Interviewer: The starting design is a nanobody against an HTH gntR-type domain-containing protein from Corynebacterium.

The target sequence is MFINLNPESDVPVFQQIHDEIVVAIARGQLSDGDKLDPVRRVAKDIGINPATVKKAYDLLVSDGLVETAGRSGSIVRPGARTTAQEKQLEEQLSRIVALARAQGFSPDELHARLSSTLNDLEVSS

The nanobody sequence is QLQLVESGGGLVQAGGSMRLSCAASKNIAHIEIGWHRQAPGKQRELVAKIVEDETDYADSVKGRFTISRDNTKNTVYLQMNSLKVEDTAVYYCAATPPFQTEPYWGQGTQVTVSS

A model of the two together, with the target as the first chain:
Amino acid sequence: MFINLNPESDVPVFQQIHDEIVVAIARGQLSDGDKLDPVRRVAKDIGINPATVKKAYDLLVSDGLVETAGRSGSIVRPGARTTAQEKQLEEQLSRIVALARAQGFSPDELHARLSSTLNDLEVSS
Amino acid sequence: QLQLVESGGGLVQAGGSMRLSCAASKNIAHIEIGWHRQAPGKQRELVAKIVEDETDYADSVKGRFTISRDNTKNTVYLQMNSLKVEDTAVYYCAATPPFQTEPYWGQGTQVTVSS
């Protein structure tokens, strides 16, 4: 199992695990109905505490991207977009854009960076 | 769902070369892709795998086979040189999604090496 973790990063490991799965879903590599490996297997494979992997999985459930299905384990299940998700996106964009504008990034520069980010999710080409 | 289609197989004489292709239906960045083979009467075995820039090969093919990836085409290749009769098998492409142990498999392509 390949997982791109950086233990030297300021980003906590559970957040890195969470973000890797989110990106995989956004790329279509993980689709509705796909089963994630059990927490203990992932933890053993990458040499980390199972509690750290579980915290990442619990966050994915909270995001509305994964459901716990009893003995079936954790299943990728992106639901219909919710009002709360729309509000969160608007709030996070406003904060990031305002900070970037204050730091001197131009609107054109921000548009280019957004386009590049979207392209990286859609195509590896 | 992620789908894989192999191509490039066929008949080749011992000592010859052949390139197999595995076309993926989705973005394959950061996915582990492998080539496996199954000879008649034998179990399927890993031949080569790639994730990012890291490659790994079965001992029986080291120095003769090369796995590579073209991200612009969502395609993984297996270049097979110095082919031997023992390389005769059905070759399968396999992709292992992140945080899953179970790979997705292609349909396979026949490679036949004649003496």
């Amino acid at each position: 199992m390949f997982i791109n973790l950086n233990p030297e990063s300021d980003v906590p490991v559970f957040q890195q695990i969470h973000d890797e799965i989110v990106v995989a879903i956004a790329r279509g590599q993980l689709s509705d109905g796909d089963k994630l490996d059990p927490v203990r297997r992932v933890a053993k494979d990458i040499g980390i505490n199972p509690a750290t992997v579980k915290k990442a999985y619990d966050l994915l459930v909270s995001d509305g991207l994964v459901e716990t299905a009893g003995r079936s384990g954790s299943i990728v299940r992106p639901g219909a977009r919710t009002t709360a998700q729309e509000k969160q996106l608007e709030e996070q964009l406003s904060r990031i854009v305002a900070l970037a504008r204050a730091q001197g990034f131009s609107p054109d520069e921000l548009h280019a960076r957004l386009s590049s980010t979207l392209n990286d999710l859609e195509v590896s080409s | 769902q992620l789908q894989l289609v192999e191509s490039g197989g066929g008949l080749v004489q011992a000592g010859g070369s052949m390139r197999l292709s595995c076309a993926a239906s989705k973005n394959i960045a950061h996915i582990e892709i492998g080539w496996h083979r199954q000879a008649p009467g034998k179990q399927r075995e890993l031949v080569a795998k790639i994730v990012e820039d890291e490659t790994d090969y079965a001992d029986s093919v080291k120095g003769r086979f090369t796995i590579s990836r073209d991200n612009t085409k969502n395609t993984v290749y297996l270049q097979m040189n110095s082919l031997k009769v023992e390389d005769t098998a059905v070759y399968y492409c396999a992709a292992t999604p992140p945080f899953q142990t179970e790979p997705y498999w292609g349909q396979g392509t026949q490679v036949t090496v004649s003496s």

With each chain numbered sequentially, how does the nanobody sit?

Designer: Its CDR3 loop places F99 among the target's I3, I17, E20, I21 and V42, while neighboring residues reach target D34 and D37. CDR1 meets target R27, Q29 and the C-terminal tail, and CDR2 rests on target F2. All structures and binding changes here are computed predictions, not measurements.

Interviewer: What does P to Y at position 98 do in CDR3?

Designer: It is predicted to be very harmful. P98 rests against A24 in a target helix, whereas the tyrosine variant cannot be placed reliably. The larger ring may not fit, or the loop may need proline's rigidity.

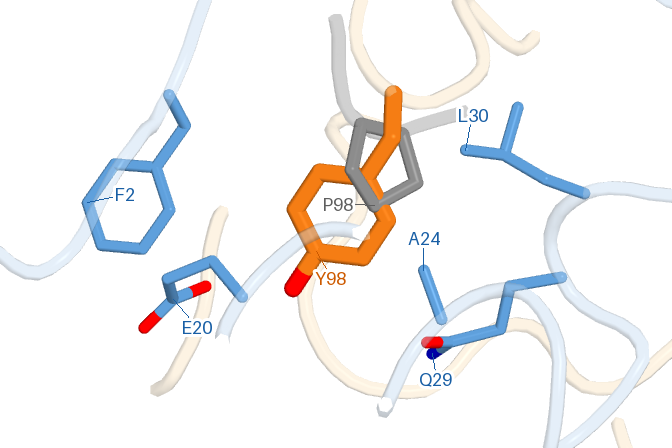
P to Y at position 98 near target F2, E20, A24, Q29 and L30, with the old side chain gray, the new one orange and target residues blue. Each close-up shows one of several predicted models, with close polar atoms joined by dashes; the text goes by what most predictions agree on, which may be fewer bonds.

Interviewer: And V to L at position 51, in CDR2?

Designer: Predicted affinity is lower. Valine touches target F2, but leucine leaves the nanobody's placement uncertain. A longer side chain may suit this spot less well.

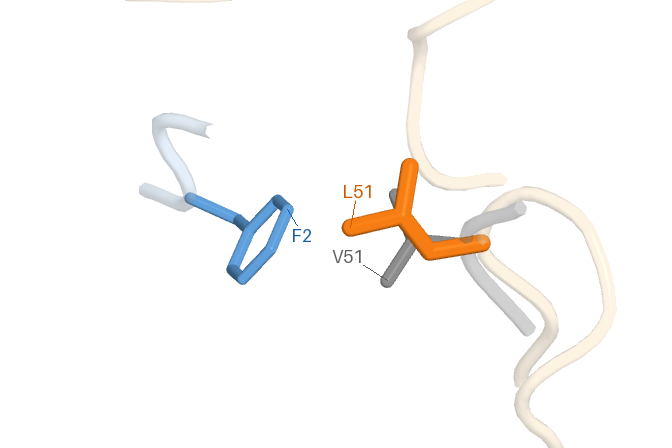
V to L at position 51, beside target F2.

Interviewer: What about Q to R at position 100?

Designer: That is predicted to boost binding. Arginine keeps glutamine's packing against target L30 and D34 and adds a salt bridge to that aspartate, a plausible source of the gain. Nearby, the nanobody's T101 trades a backbone hydrogen bond with target D37 for bonds to target K35. This variant becomes the working design.

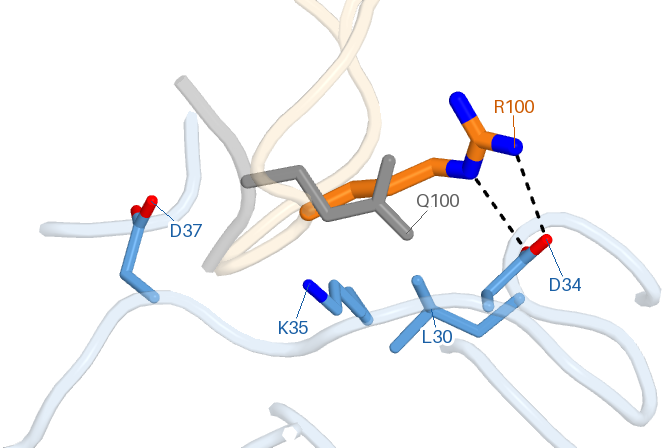
Q to R at position 100, with target L30, D34, K35 and D37.

Interviewer: How does Y to L at position 104 compare with that?

Designer: It is predicted to be harmless, with no advantage. Tyrosine's hydrogen bond to target D34 goes, and leucine only grazes target Q29, so that bond seems dispensable. Y104 stays.

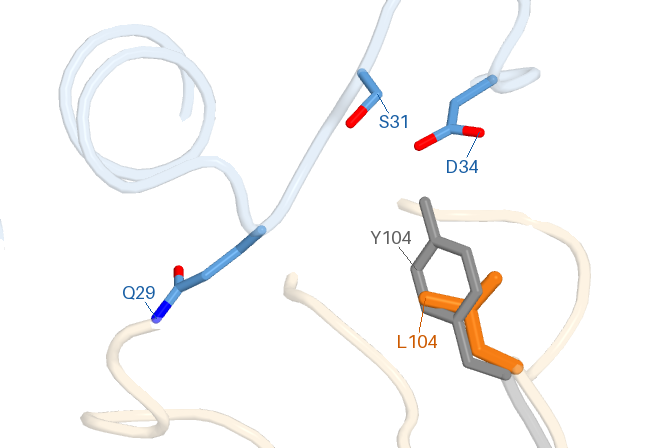
Y to L at position 104, with target Q29, S31 and D34.

Interviewer: And R to Y at position 100?

Designer: The modelled interface deteriorates sharply, and no dependable arrangement emerges. A rigid, neutral ring probably cannot replace arginine's flexible reach across target L30 to the charge of target D34.

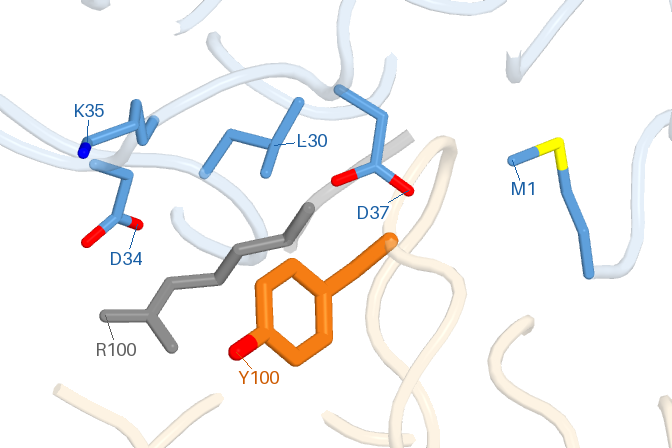
R to Y at position 100, with target L30, D34, K35 and D37.

Interviewer: What happens with V to K at position 51?

Designer: This variant is predicted to bind worse. Valine has no consistent target contact in the working design, while lysine touches target F2, so contacts don't explain the drop. Both substitutions here suggest that compact valine supports the loop's shape.

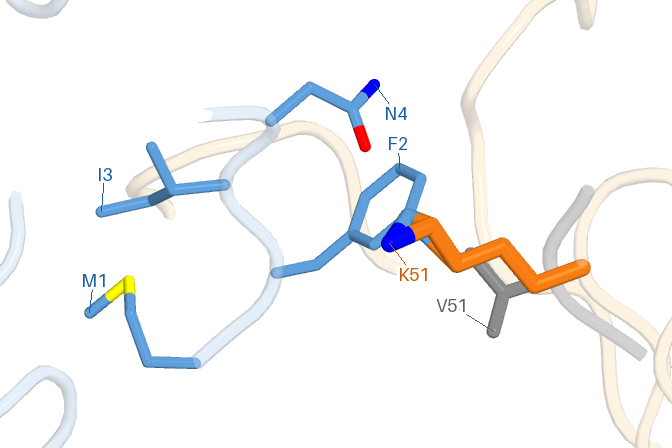
V to K at position 51, with target M1, F2, I3 and N4.

Interviewer: And T to S at position 101?

Designer: Predicted affinity is higher, and S101 joins R100 in the working design. Threonine hydrogen-bonds to the backbone of target K35 and L36; serine instead bonds to target D37 and R41. Shedding a methyl group may let the hydroxyl turn toward those charged partners.

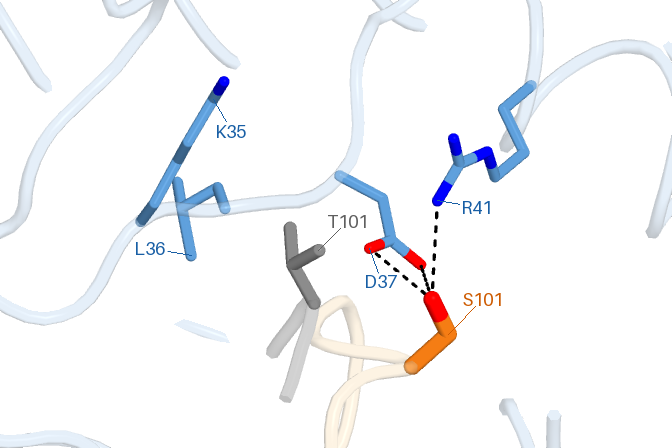
T to S at position 101, with target K35, L36, D37 and R41.

Interviewer: In CDR1, what does N to W at position 27 do?

Designer: It is predicted to diminish binding. Asparagine lies along the target's tail, hydrogen-bonding to its S124 and the backbone of its D120 and L121. Tryptophan still contacts target R27, Q29 and V123 but lacks those bonds. The nanobody's framework residues N71, T72 and N74 lose their tail contacts too, suggesting that the small amide organizes this patch.

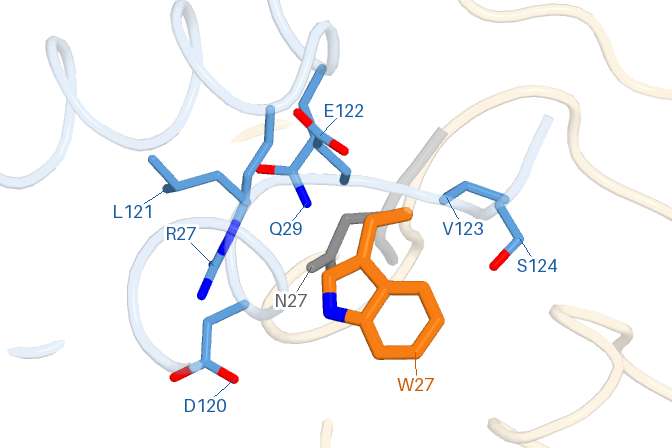
N to W at position 27, with target R27, Q29 and D120 through S124.

Interviewer: And N to D at position 27?

Designer: The modelled interface deteriorates. Aspartate gains a salt bridge to target R27, but the same tail bonds and framework contacts disappear. Although similar in size to asparagine, its side chain cannot donate hydrogen bonds to backbone carbonyls, which may be what matters.

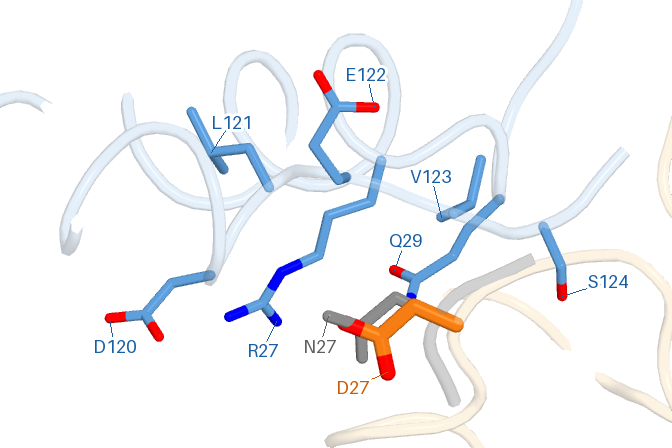
N to D at position 27, with target R27, Q29 and D120 through S124.

Interviewer: What about K to P at position 26?

Designer: It is predicted to be harmful. Either residue lies against target G28, but with proline the nanobody's N27 and T72 lose hydrogen bonds to target S124. Proline's restricted backbone may unsettle the neighboring contacts.

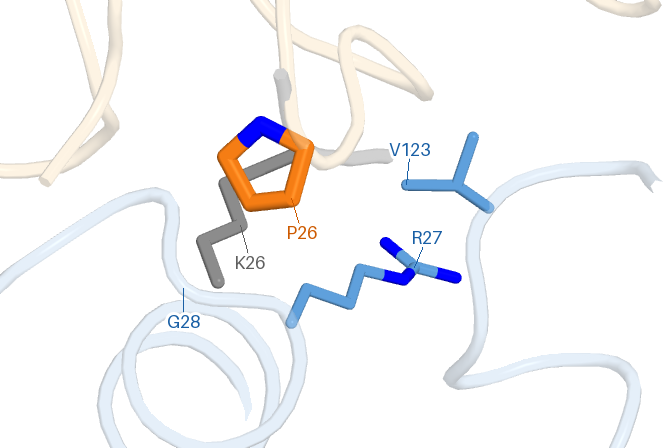
K to P at position 26, with target R27, G28 and V123.

Interviewer: How does I to D at position 28 fare?

Designer: Predicted affinity is far lower. Isoleucine only brushes target Q29, whereas aspartate hydrogen-bonds to it and forms a salt bridge with target R27. However, the nanobody shifts, and its N27 loses contacts with target R27, Q29 and D120. The new bonds apparently come at the expense of a better arrangement.

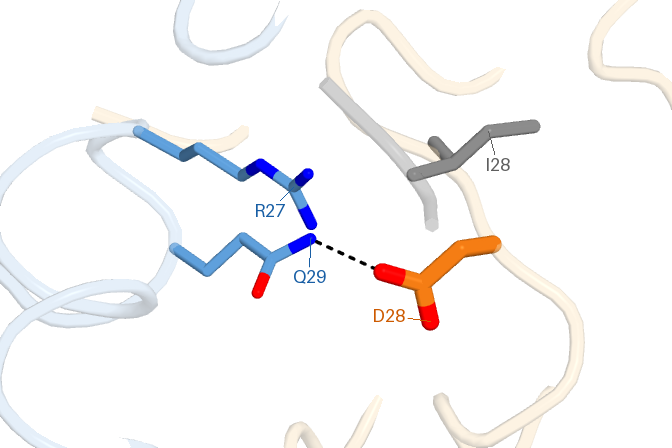
I to D at position 28, with target R27 and Q29.

Interviewer: And K to R at position 26?

Designer: It is predicted to bind much worse, despite keeping the charge. Lysine's contact with target G28 gives way to a hydrogen bond with target S31 and a salt bridge with target D34. The nanobody's N27 loses its packing on target R27 and its bonds to target Q29 and D120, so arginine may pull CDR1 out of register.

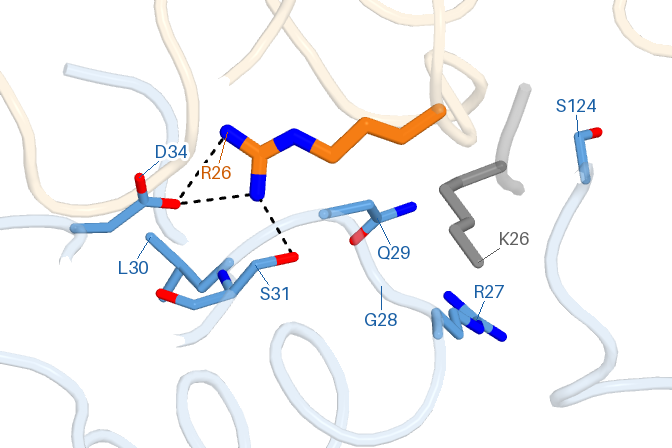
K to R at position 26, with target R27, G28, Q29, S31 and D34.

Interviewer: Back in CDR3, what about F to Y at position 99?

Designer: The substitution is predicted to diminish binding. Tyrosine keeps phenylalanine's contacts and adds a hydrogen bond to target E20, but the nanobody's P98 leaves target A24, and framework bonds to the tail are lost. This largely hydrophobic pocket may accept a hydroxyl only by disturbing the fit elsewhere.

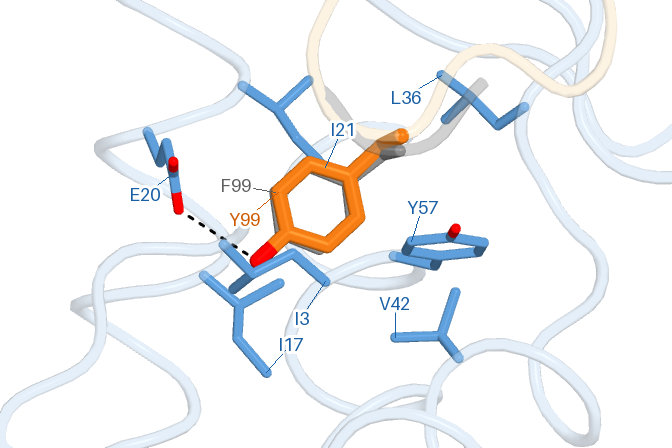
F to Y at position 99, among target I3, I17, E20, I21 and V42.

Interviewer: What does H to W at position 30 do in CDR1?

Designer: The modelled interface deteriorates greatly. Histidine touches target F2, and tryptophan reaches target N4 as well. Yet the nanobody's E52, T72 and P98 lose contacts with target F2, S124 and A24 respectively, as though the bulkier ring props the surfaces apart.

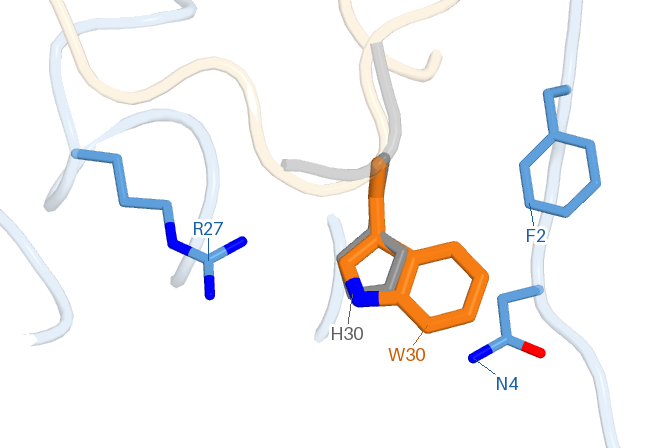
H to W at position 30, with target F2, N4 and R27.

Interviewer: And S to R at position 101?

Designer: Predicted affinity is lower. Serine's bonds to target D37 and R41 are replaced by bonds to the backbone of target K35, L36 and S72. Arginine also brings its positive charge close to target K35, so repulsion may add to the cost.

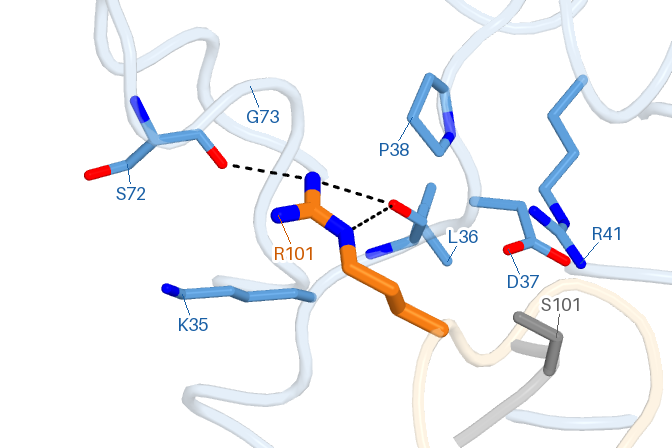
S to R at position 101, with target K35, L36, D37, R41 and S72.

Interviewer: How about I to L at position 31?

Designer: Predicted binding is essentially unchanged. Both isomers rest against target Q29, which seems indifferent to where the side chain branches. The working design keeps I31.

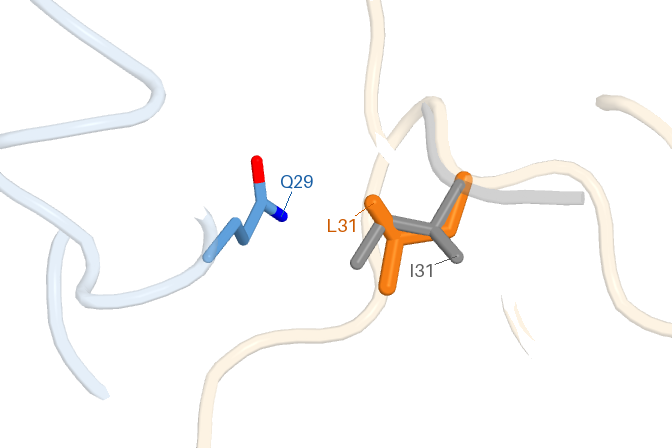
I to L at position 31, beside target Q29.

Interviewer: What happens with P to S at position 97?

Designer: The modelled interface improves, and the working design takes S97. Serine preserves proline's packing against target Q29 and L30 and adds a hydrogen bond to that glutamine's backbone. Proline has no hydrogen-bond donor, which may explain the difference. The nanobody's H30 also gains contact with target N4.

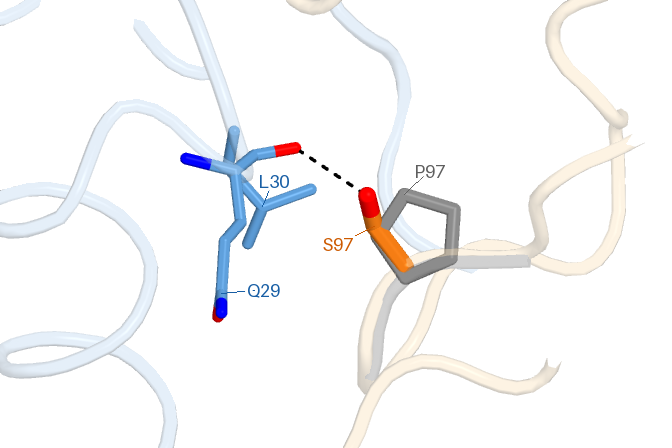
P to S at position 97, with target Q29 and L30.

Interviewer: And N to F at position 27?

Designer: It is predicted to be severely harmful. Asparagine's network gives way to packing against target S124 alone. The nanobody shifts, and its K26, A29 and H30 lose their contacts with target G28, Q29 and F2 respectively. Like the other substitutions here, this points to a need for the small amide.

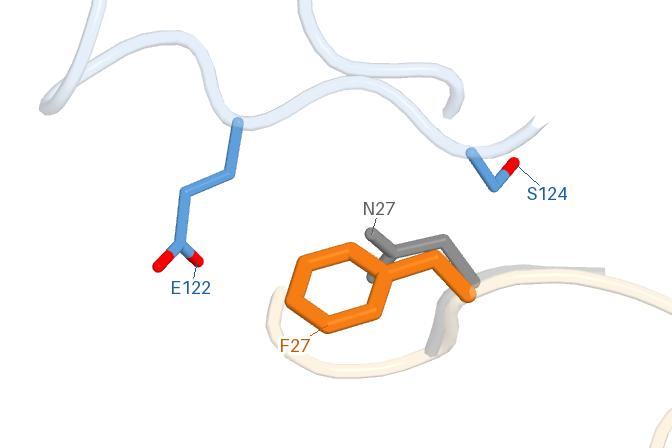
N to F at position 27, with target E122 and S124 and the old binder laid onto the new pose.

Interviewer: Which variant ranks highest overall?

Designer: The one combining Q to R at position 100, T to S at position 101 and P to S at position 97. It is predicted to bind far better than the starting design, and its interface is modelled with confidence.

Its sequence is QLQLVESGGGLVQAGGSMRLSCAASKNIAHIEIGWHRQAPGKQRELVAKIVEDETDYADSVKGRFTISRDNTKNTVYLQMNSLKVEDTAVYYCAATSPFRSEPYWGQGTQVTVSS

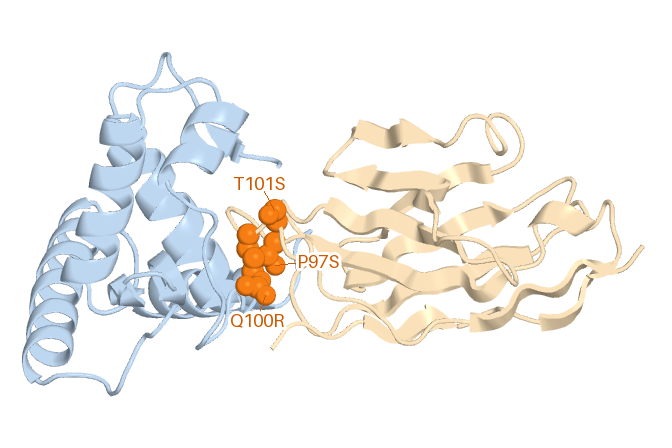
The whole final complex, with the target pale blue, the nanobody pale orange and the side chains that differ from the start as orange spheres.

Interviewer: So what does this target want from a binder?

Designer: In CDR3, the predictions favor phenylalanine at 99 for the hydrophobic pocket, proline at 98 against target A24, and small hydroxyl side chains at 97 and 101, bonding to target Q29, D37 and R41. They favor arginine at 100 beside target L30 and D34, although the final model shows a hydrogen bond to the backbone of target K35 rather than the earlier salt bridge.

In CDR1, they favor asparagine at 27, which holds the target's tail alongside the framework, with lysine at 26, isoleucine at 28 and histidine at 30. Compact valine suits position 51 in CDR2, while positions 31 and 104 tolerate leucine.

They argue against large aromatic replacements at 27, 30, 98 and 100, an added hydroxyl at 99, proline at 26 and arginine at 101. They also disfavor new CDR1 salt bridges that cost the nanobody's N27 its hydrogen bonds to the target.